The target was a type II toxin-antitoxin system RelE/ParE family toxin from Actinomycetes.

Target sequence: MRDYQTVLTAAALRSLRSVPPRVAEPLVAFIFGSLADAPRRRGKPLQRELEGRWSARRGDYRIVYRLDEDTKTMCLLKIDHRADMYRPR

Starting nanobody, numbered sequentially along the chain: QVQLVETGGGLVQPGGSLRLSCTASGFTSPYFVRTWYRQAPGKQRELVAVISSEGDFINYTDSVRGRFTISRDNTKNMVYLQMNSLKPEDTAVYYCNVAGSKSWGQGTQVTVSS

This is the structural model for those sequences.
């Protein structure tokens, strides 16, 4: 049984705060509900330099996270909007 | 494993208020995202409110926005849900949790009846 408790990085927190209000509720319900309940089933592992990280999609948003088996933690790393994925930092 | 105890439920008239409390024991962390859910008879459990570790991100389901307030006291490992302007459709068993945990408490019944 894998019971992962959810934490946020500063980057993930900033991403969530920038989400428009009308889309925030369903996105939050997905992230902290369905995704948190089954992060391996609801997402897919990333490859190459991102190996060890996972990605899930809800609407126009991609959630990147890491699963830590030692601490039983799903660590949200960032939430990207498709239009913002190519923006310079 | 986290153990959760919800208190503060009761019977209240429409327009009334209740304050729910959540104590947590076992493995907990100030970094864990905390949640409130509710489940009405015959319905699926639904997310009501979310609060980040520092309280600097908060979100609500639309049906309670402006009426309910989630808060936390990390020094006491407590999470609260202040419920104002209660409506019959708020009638449900309310559960607190740490986001991602599958260990649920017994919940606390809230009944809003005219």
């Amino acid at each position: 049984m894998r019971d992962y408790q959810t934490v946020l990085t500063a980057a993930a927190l900033r991403s969530l705060r920038s989400v428009p209000p009308r889309v925030a509720e369903p996105l939050v319900a997905f992230i902290f509900g369905s995704l948190a309940d089954a992060p391996r089933r609801r997402g897919k592992p990333l490859q190459r330099e991102l190996e060890g990280r996972w990605s899930a999609r809800r609407g126009d948003y991609r959630i990147v996270y890491r699963l830590d088996e030692d601490t039983k933690t799903m660590c949200l790393l960032k939430i990207d909007h498709r239009a913002d994925m190519y923006r310079p930092r | 494993q986290v153990q959760l105890v919800e208190t503060g439920g009761g019977l209240v008239q429409p327009g009334g208020s209740l304050r729910l409390s959540c104590t947590a024991s076992g493995f907990t962390s100030p970094y864990f995202v905390r949640t409130w859910y509710r489940q009405a008879p015959g319905k699926q459990r639904e997310l009501v409110a979310v609060i980040s570790s520092e309280g600097d991100f908060i979100n609500y389901t639309d049906s309670v926005r402006g009426r309910f307030t989630i808060s936390r006291d990390n020094t006491k490992n407590m999470v609260y849900l202040q419920m104002n302007s209660l409506k019959p459709e708020d009638t449900a068993v309310y559960y607190c949790n740490v986001a991602g945990s599958k260990s649920w408490g017994q919940g606390t019944q809230v009944t809003v009846s005219s």

All structures and changes in binding described here were computed rather than measured.

## Variant 1: Y31I and V50F

Applied to the starting design, Y31I and V50F were predicted to disfavor binding strongly. In the parent, Y31 of CDR1 rested against target V7, and V50 of CDR2 against target V28 and F32. The variant could not be placed reliably on the target. A phenyl ring may have crowded the space that valine filled, but the two swaps were not tested separately.

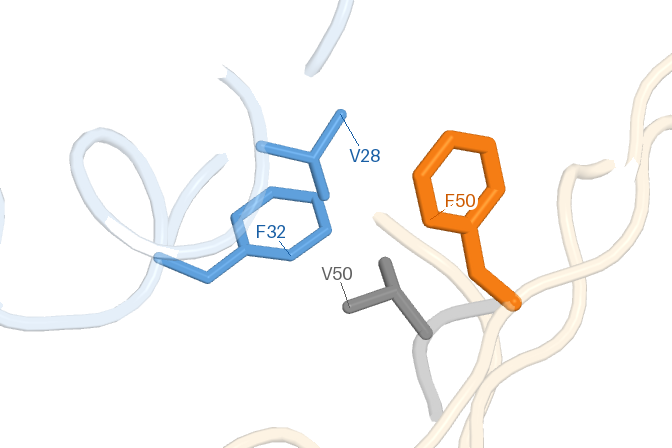
V50F beside target V28 and F32, with the old side chain gray, the new one orange and target residues blue. The close-ups each come from a single predicted structure, whose polar contacts are dashed; a bond that most other predictions lack is treated as absent in the text.

## Variant 2: F32Q

With F32Q in CDR1, the binder was expected to grip the target more loosely than the parent did. The binder's F32 had lain against Q5 and V7 on a target strand. No dependable model of the complex emerged with glutamine, so the cause remained unclear.

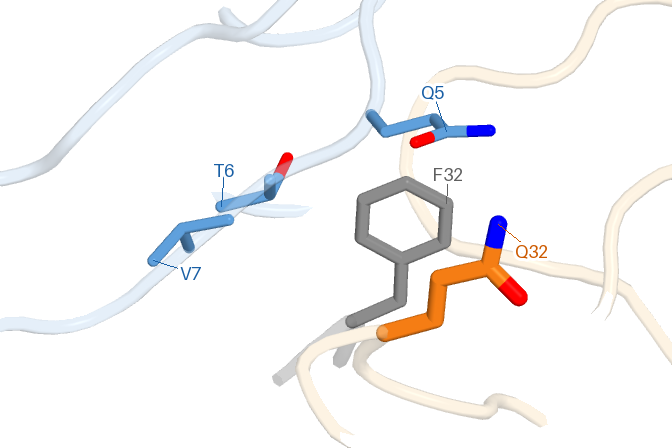
F32Q beside target Q5, T6 and V7.

## Variant 3: K102Y

K102Y in CDR3 gave what was predicted to be a much worse binder. The lysine had packed against target D3 and D37 and hydrogen-bonded to the backbone of target R2 and D37, while its own backbone bonded to D3. The variant's position was uncertain, but a neutral ring plausibly suited this acidic patch less well than a flexible, positively charged side chain.

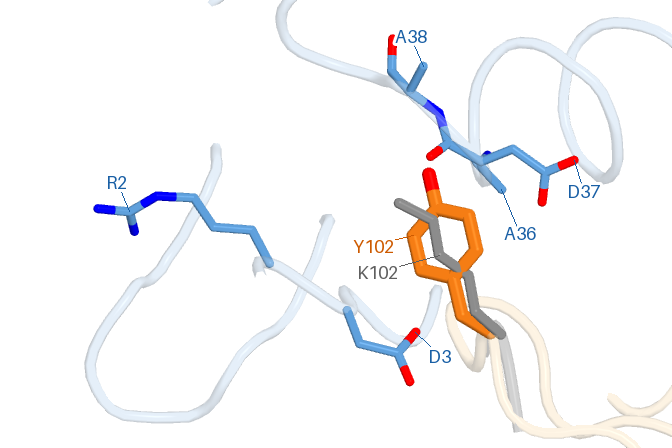
K102Y laid onto the parent's pose, near target R2, D3 and D37.

## Variant 4: Y31L and S52T

Together, Y31L and S52T were predicted to benefit binding. Where Y31 had packed on target V7, leucine only brushed T6 and V7. In CDR2, S52 had grazed target L8, and threonine grazed both L8 and L13. Elsewhere, binder K102 gained a salt bridge to target D3, while binder V33 and F57 lost their packing on target L8 and L13, respectively. The salt bridge may have helped, though neither swap could be credited alone. This variant became the parent.

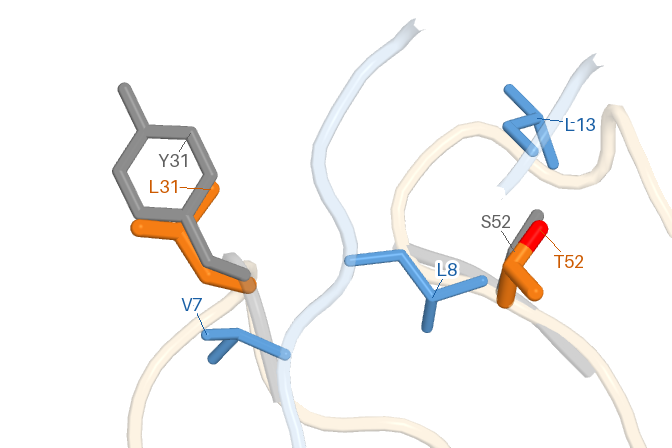
Y31L and S52T beside target V7, L8 and L13.

## Variant 5: F32S

Once F32S was made, the modelled interaction was strengthened. Serine made only glancing contact with target Q5, T6 and V7, giving up the ring's packing. However, the backbones of binder F27 and S29 gained hydrogen bonds to target Q5, and binder L31 settled against V7. A small residue may have let CDR1 approach the strand more closely, which the longer glutamine tried in the earlier parent might not have allowed. F32S was carried forward.

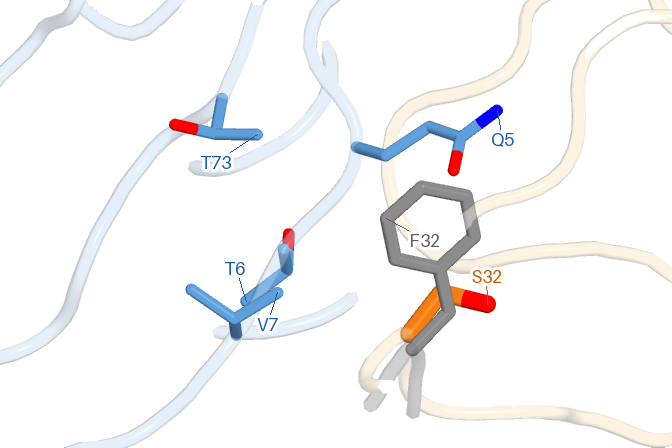
F32S beside target Q5, T6 and V7.

## Variant 6: V33I and G100S

Against the parent, V33I with G100S came out far worse in the prediction. V33 of CDR1 had shared a backbone hydrogen bond with target T6 and packed on target F32. G100 of CDR3 had skimmed target D3, Y4, T6, F32, A36 and D37. Both swaps added bulk close to the target and either could have spoiled the fit, but no reliable pose was available to tell.

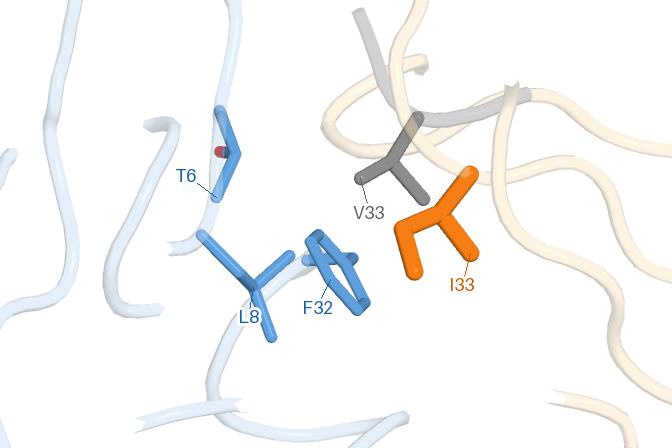
V33I beside target T6, L8 and F32.

## Variant 7: F57Y

Applied to the parent, F57Y in CDR2 heavily disfavored predicted binding. Phenylalanine had packed against L13, L16 and V28 on the target's helices. Tyrosine kept these contacts and added target R17, so lost packing did not explain the result. Its hydroxyl may have been costly to bury among nonpolar side chains without a hydrogen-bond partner.

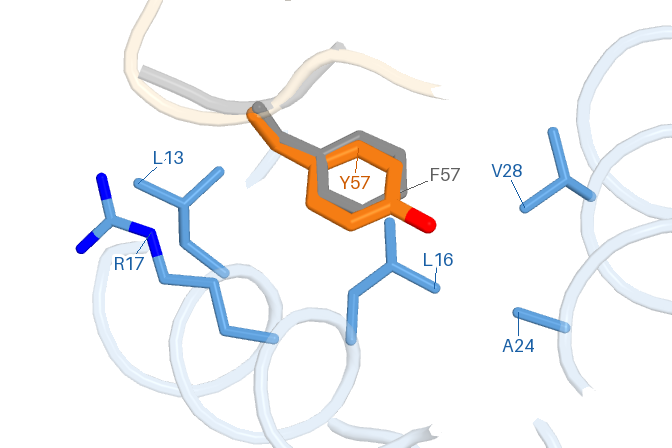
F57Y among target L13, L16, R17 and V28.

## Variant 8: T28E and F57R

With T28E and F57R, the binder was expected to hold the target far more loosely. T28 of CDR1 had scarcely reached target Q5, whereas F57 had occupied the hydrophobic patch of target L13, L16 and V28. The model found no convincing arrangement for the variant. Arginine would bring a charge into that patch, near the likewise positive target R17, although the glutamate could also have contributed.

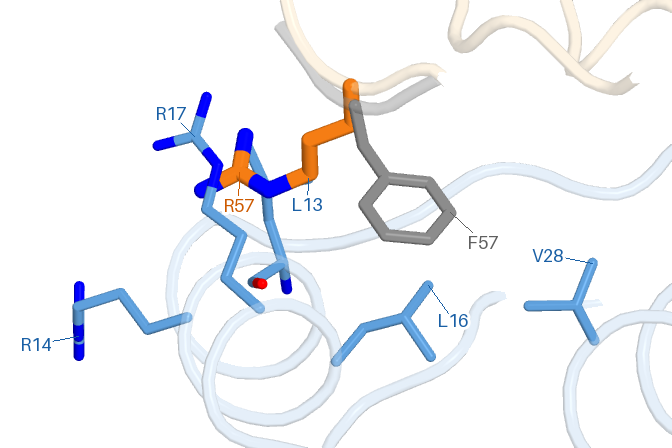
F57R laid onto the parent's pose, near target L13, L16, R17 and V28.

## Variant 9: G100R

G100R yielded a far poorer binder in the computation, with no trustworthy pose. Glycine had fitted between the target's N-terminal segment and the helix bearing F32, A36 and D37. Target D3 and D37 might have attracted an arginine, but there was probably too little room for it.

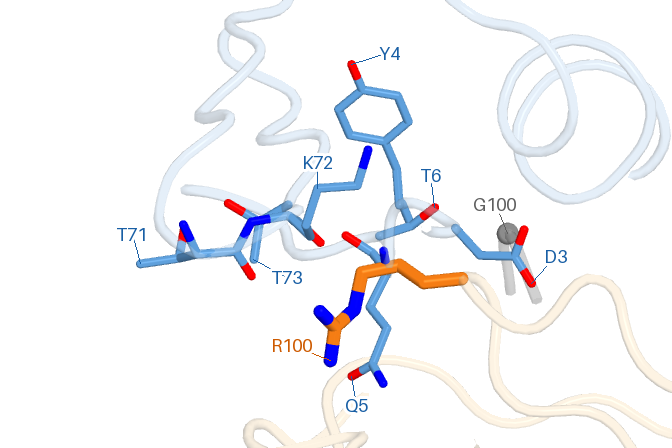
G100R laid onto the parent's pose, near target D3, Y4, Q5 and T6.

## Variant 10: L31K and G100T

L31K with G100T was predicted to be highly detrimental to binding. Lysine packed on target V7 as leucine had, and threonine replaced glycine's light contacts with packing on target Y4 and Q5. In the framework, binder Y37 gained a hydrogen bond to the backbone of target F32, and binder T61 packed on target E25. Binder A99, however, lost its backbone pairing with target T6 and its packing on target F32. Threonine may have displaced this neighbor, though the pair of swaps left that uncertain.

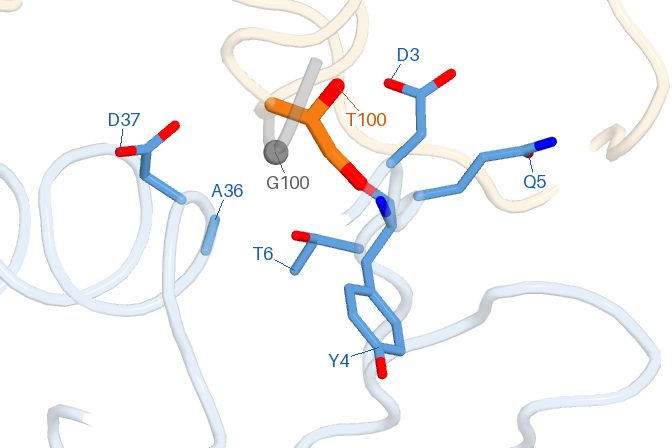
G100T beside target Y4, Q5, T6 and D37.

## Variant 11: V33A

Once V33A was made, the modelled interaction was severely undermined. Alanine retained the backbone bond to target T6 and the contact with target F32, and binder T52 gained packing on target L8. The contacts therefore offered no clear explanation. Valine's branched side chain may have filled the space better or helped keep the backbone extended.

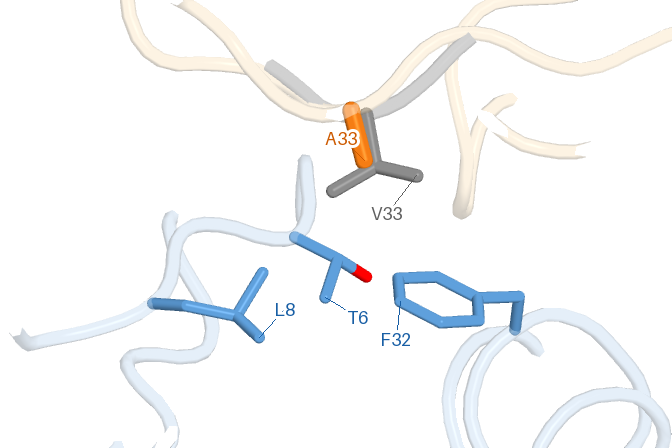
V33A beside target T6, L8 and F32.

## Variant 12: G100T

Compared with the parent, G100T alone was computed to be far worse. Glycine's close approach to target T6 and its surroundings gave way to a complex that could not be modelled with confidence. Threonine was thus enough for a large predicted loss without L31K, suggesting that the site lacked room for a side chain or needed glycine's backbone freedom.

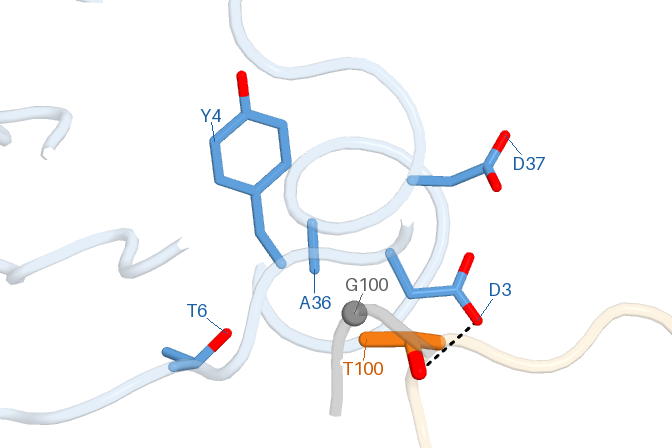
G100T beside target D3, Y4, T6, A36 and D37.

## Variant 13: K102Y

Applied to the current parent, K102Y disfavored predicted binding. Tyrosine preserved the packing and hydrogen bonds with target D3 and D37 and added packing on target R2, while binder Y37 gained a bond to the backbone of target F32. The salt bridge to D3 was lost, however. As in the starting design, the result suggested that this patch preferred a positive charge.

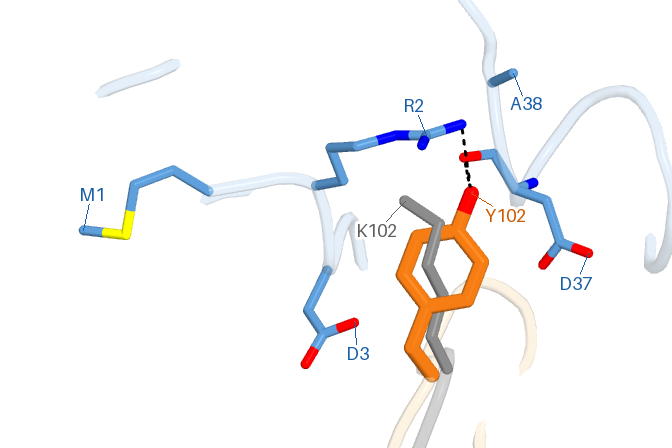
K102Y beside target R2, D3 and D37.

## Variant 14: F57W

With F57W, the binder's expected grip was far weaker than the parent's, and its placement was unresolved. Tryptophan is aromatic too, but its larger ring may not have fitted where phenylalanine met target L13, L16 and V28. Taken with tyrosine, this pointed to a site selective for both size and nonpolar character.

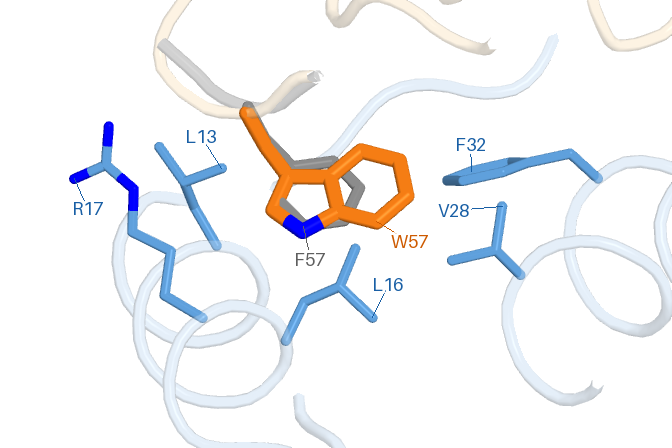
F57W laid onto the parent's pose, near target L13, L16, R17 and V28.

## Variant 15: S101V

S101V in CDR3 produced what was predicted to be a better binder. Serine had only brushed target D3, Y4 and D37, whereas valine packed against target Q5. Its methyl groups probably made a firmer contact with the glutamine's hydrocarbon portion, at a position with more room than the adjacent G100. This variant became the parent.

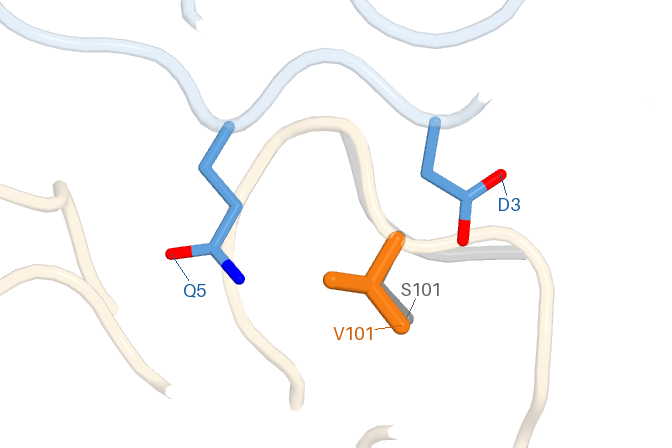
S101V beside target D3 and Q5.

## Variant 16: P30S

P30S in CDR1 was predicted to be roughly neutral for binding. Neither proline nor serine made lasting contact with the target, and the loop apparently did not depend on proline's rigidity. The parent was kept.

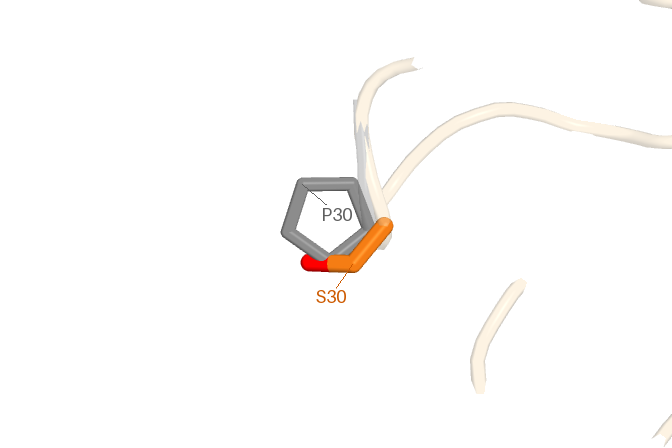
P30S, with no target residue close enough to be drawn.

## Variant 17: T28Y and G100L

Once T28Y and G100L were made, the modelled interaction was greatly weakened. Binder T28 had only grazed target Q5, and binder G100 had remained tucked near target T6, F32 and A36. No reliable pose was found. The loss matched every other replacement of this glycine, although a contribution from T28Y could not be excluded.

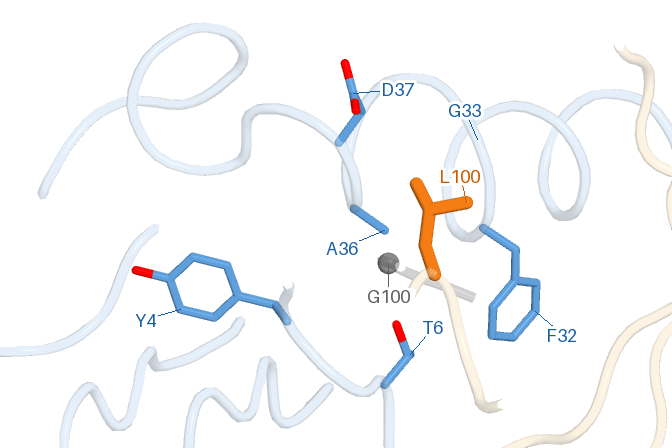
G100L beside target Y4, T6, F32, A36 and D37.

## The final design and the target's preferences

The best design was variant 15, carrying Y31L, F32S, S52T and S101V. It had a confidently modelled interface and was predicted to bind far better than the starting nanobody.

Final sequence: QVQLVETGGGLVQPGGSLRLSCTASGFTSPLSVRTWYRQAPGKQRELVAVITSEGDFINYTDSVRGRFTISRDNTKNMVYLQMNSLKPEDTAVYYCNVAGVKSWGQGTQVTVSS

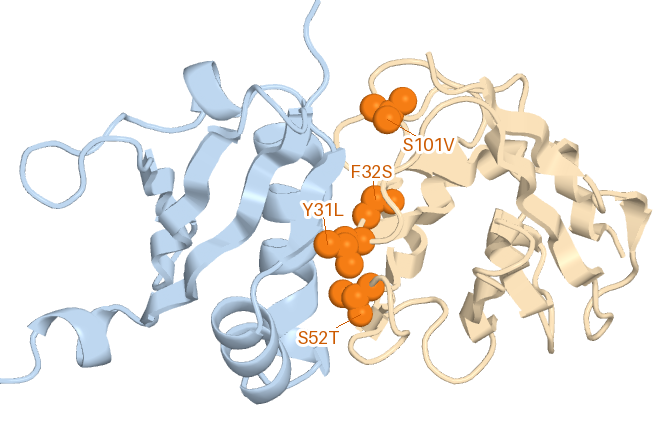
The final complex, with the target pale blue, the binder pale orange and side chains that differ from the start shown as orange spheres.

The predictions favored a binder that lay close along the target's strand. Binder V33 and A99 paired their backbones with target T6, the backbones of binder F27 and S29 bonded to target Q5, and binder L31 covered target V7. Valine was preferred to alanine at binder position 33 and to serine at 101, where it joined binder V98 against target Q5. A small serine was favored at binder position 32, while position 30 tolerated either proline or serine.

On the target's helices, the modelled interface relied on well-fitted nonpolar side chains. Binder L47 and V50 covered target V28 and, respectively, A29 and F32, while binder F57 met target L16, R17 and V28. Hydrogen bonds from binder D56 to target R17, and from binder T61 and D62 to target E25, completed this face, though they were never probed by swaps. Beside the acidic target D3 and D37, lysine was favored over tyrosine at binder position 102, even though its salt bridge was not seen in the final model.

Above all, the predictions argued against adding a side chain at binder G100, enlarging binder F57 or making it more polar, trimming binder V33, and removing the charge of binder K102.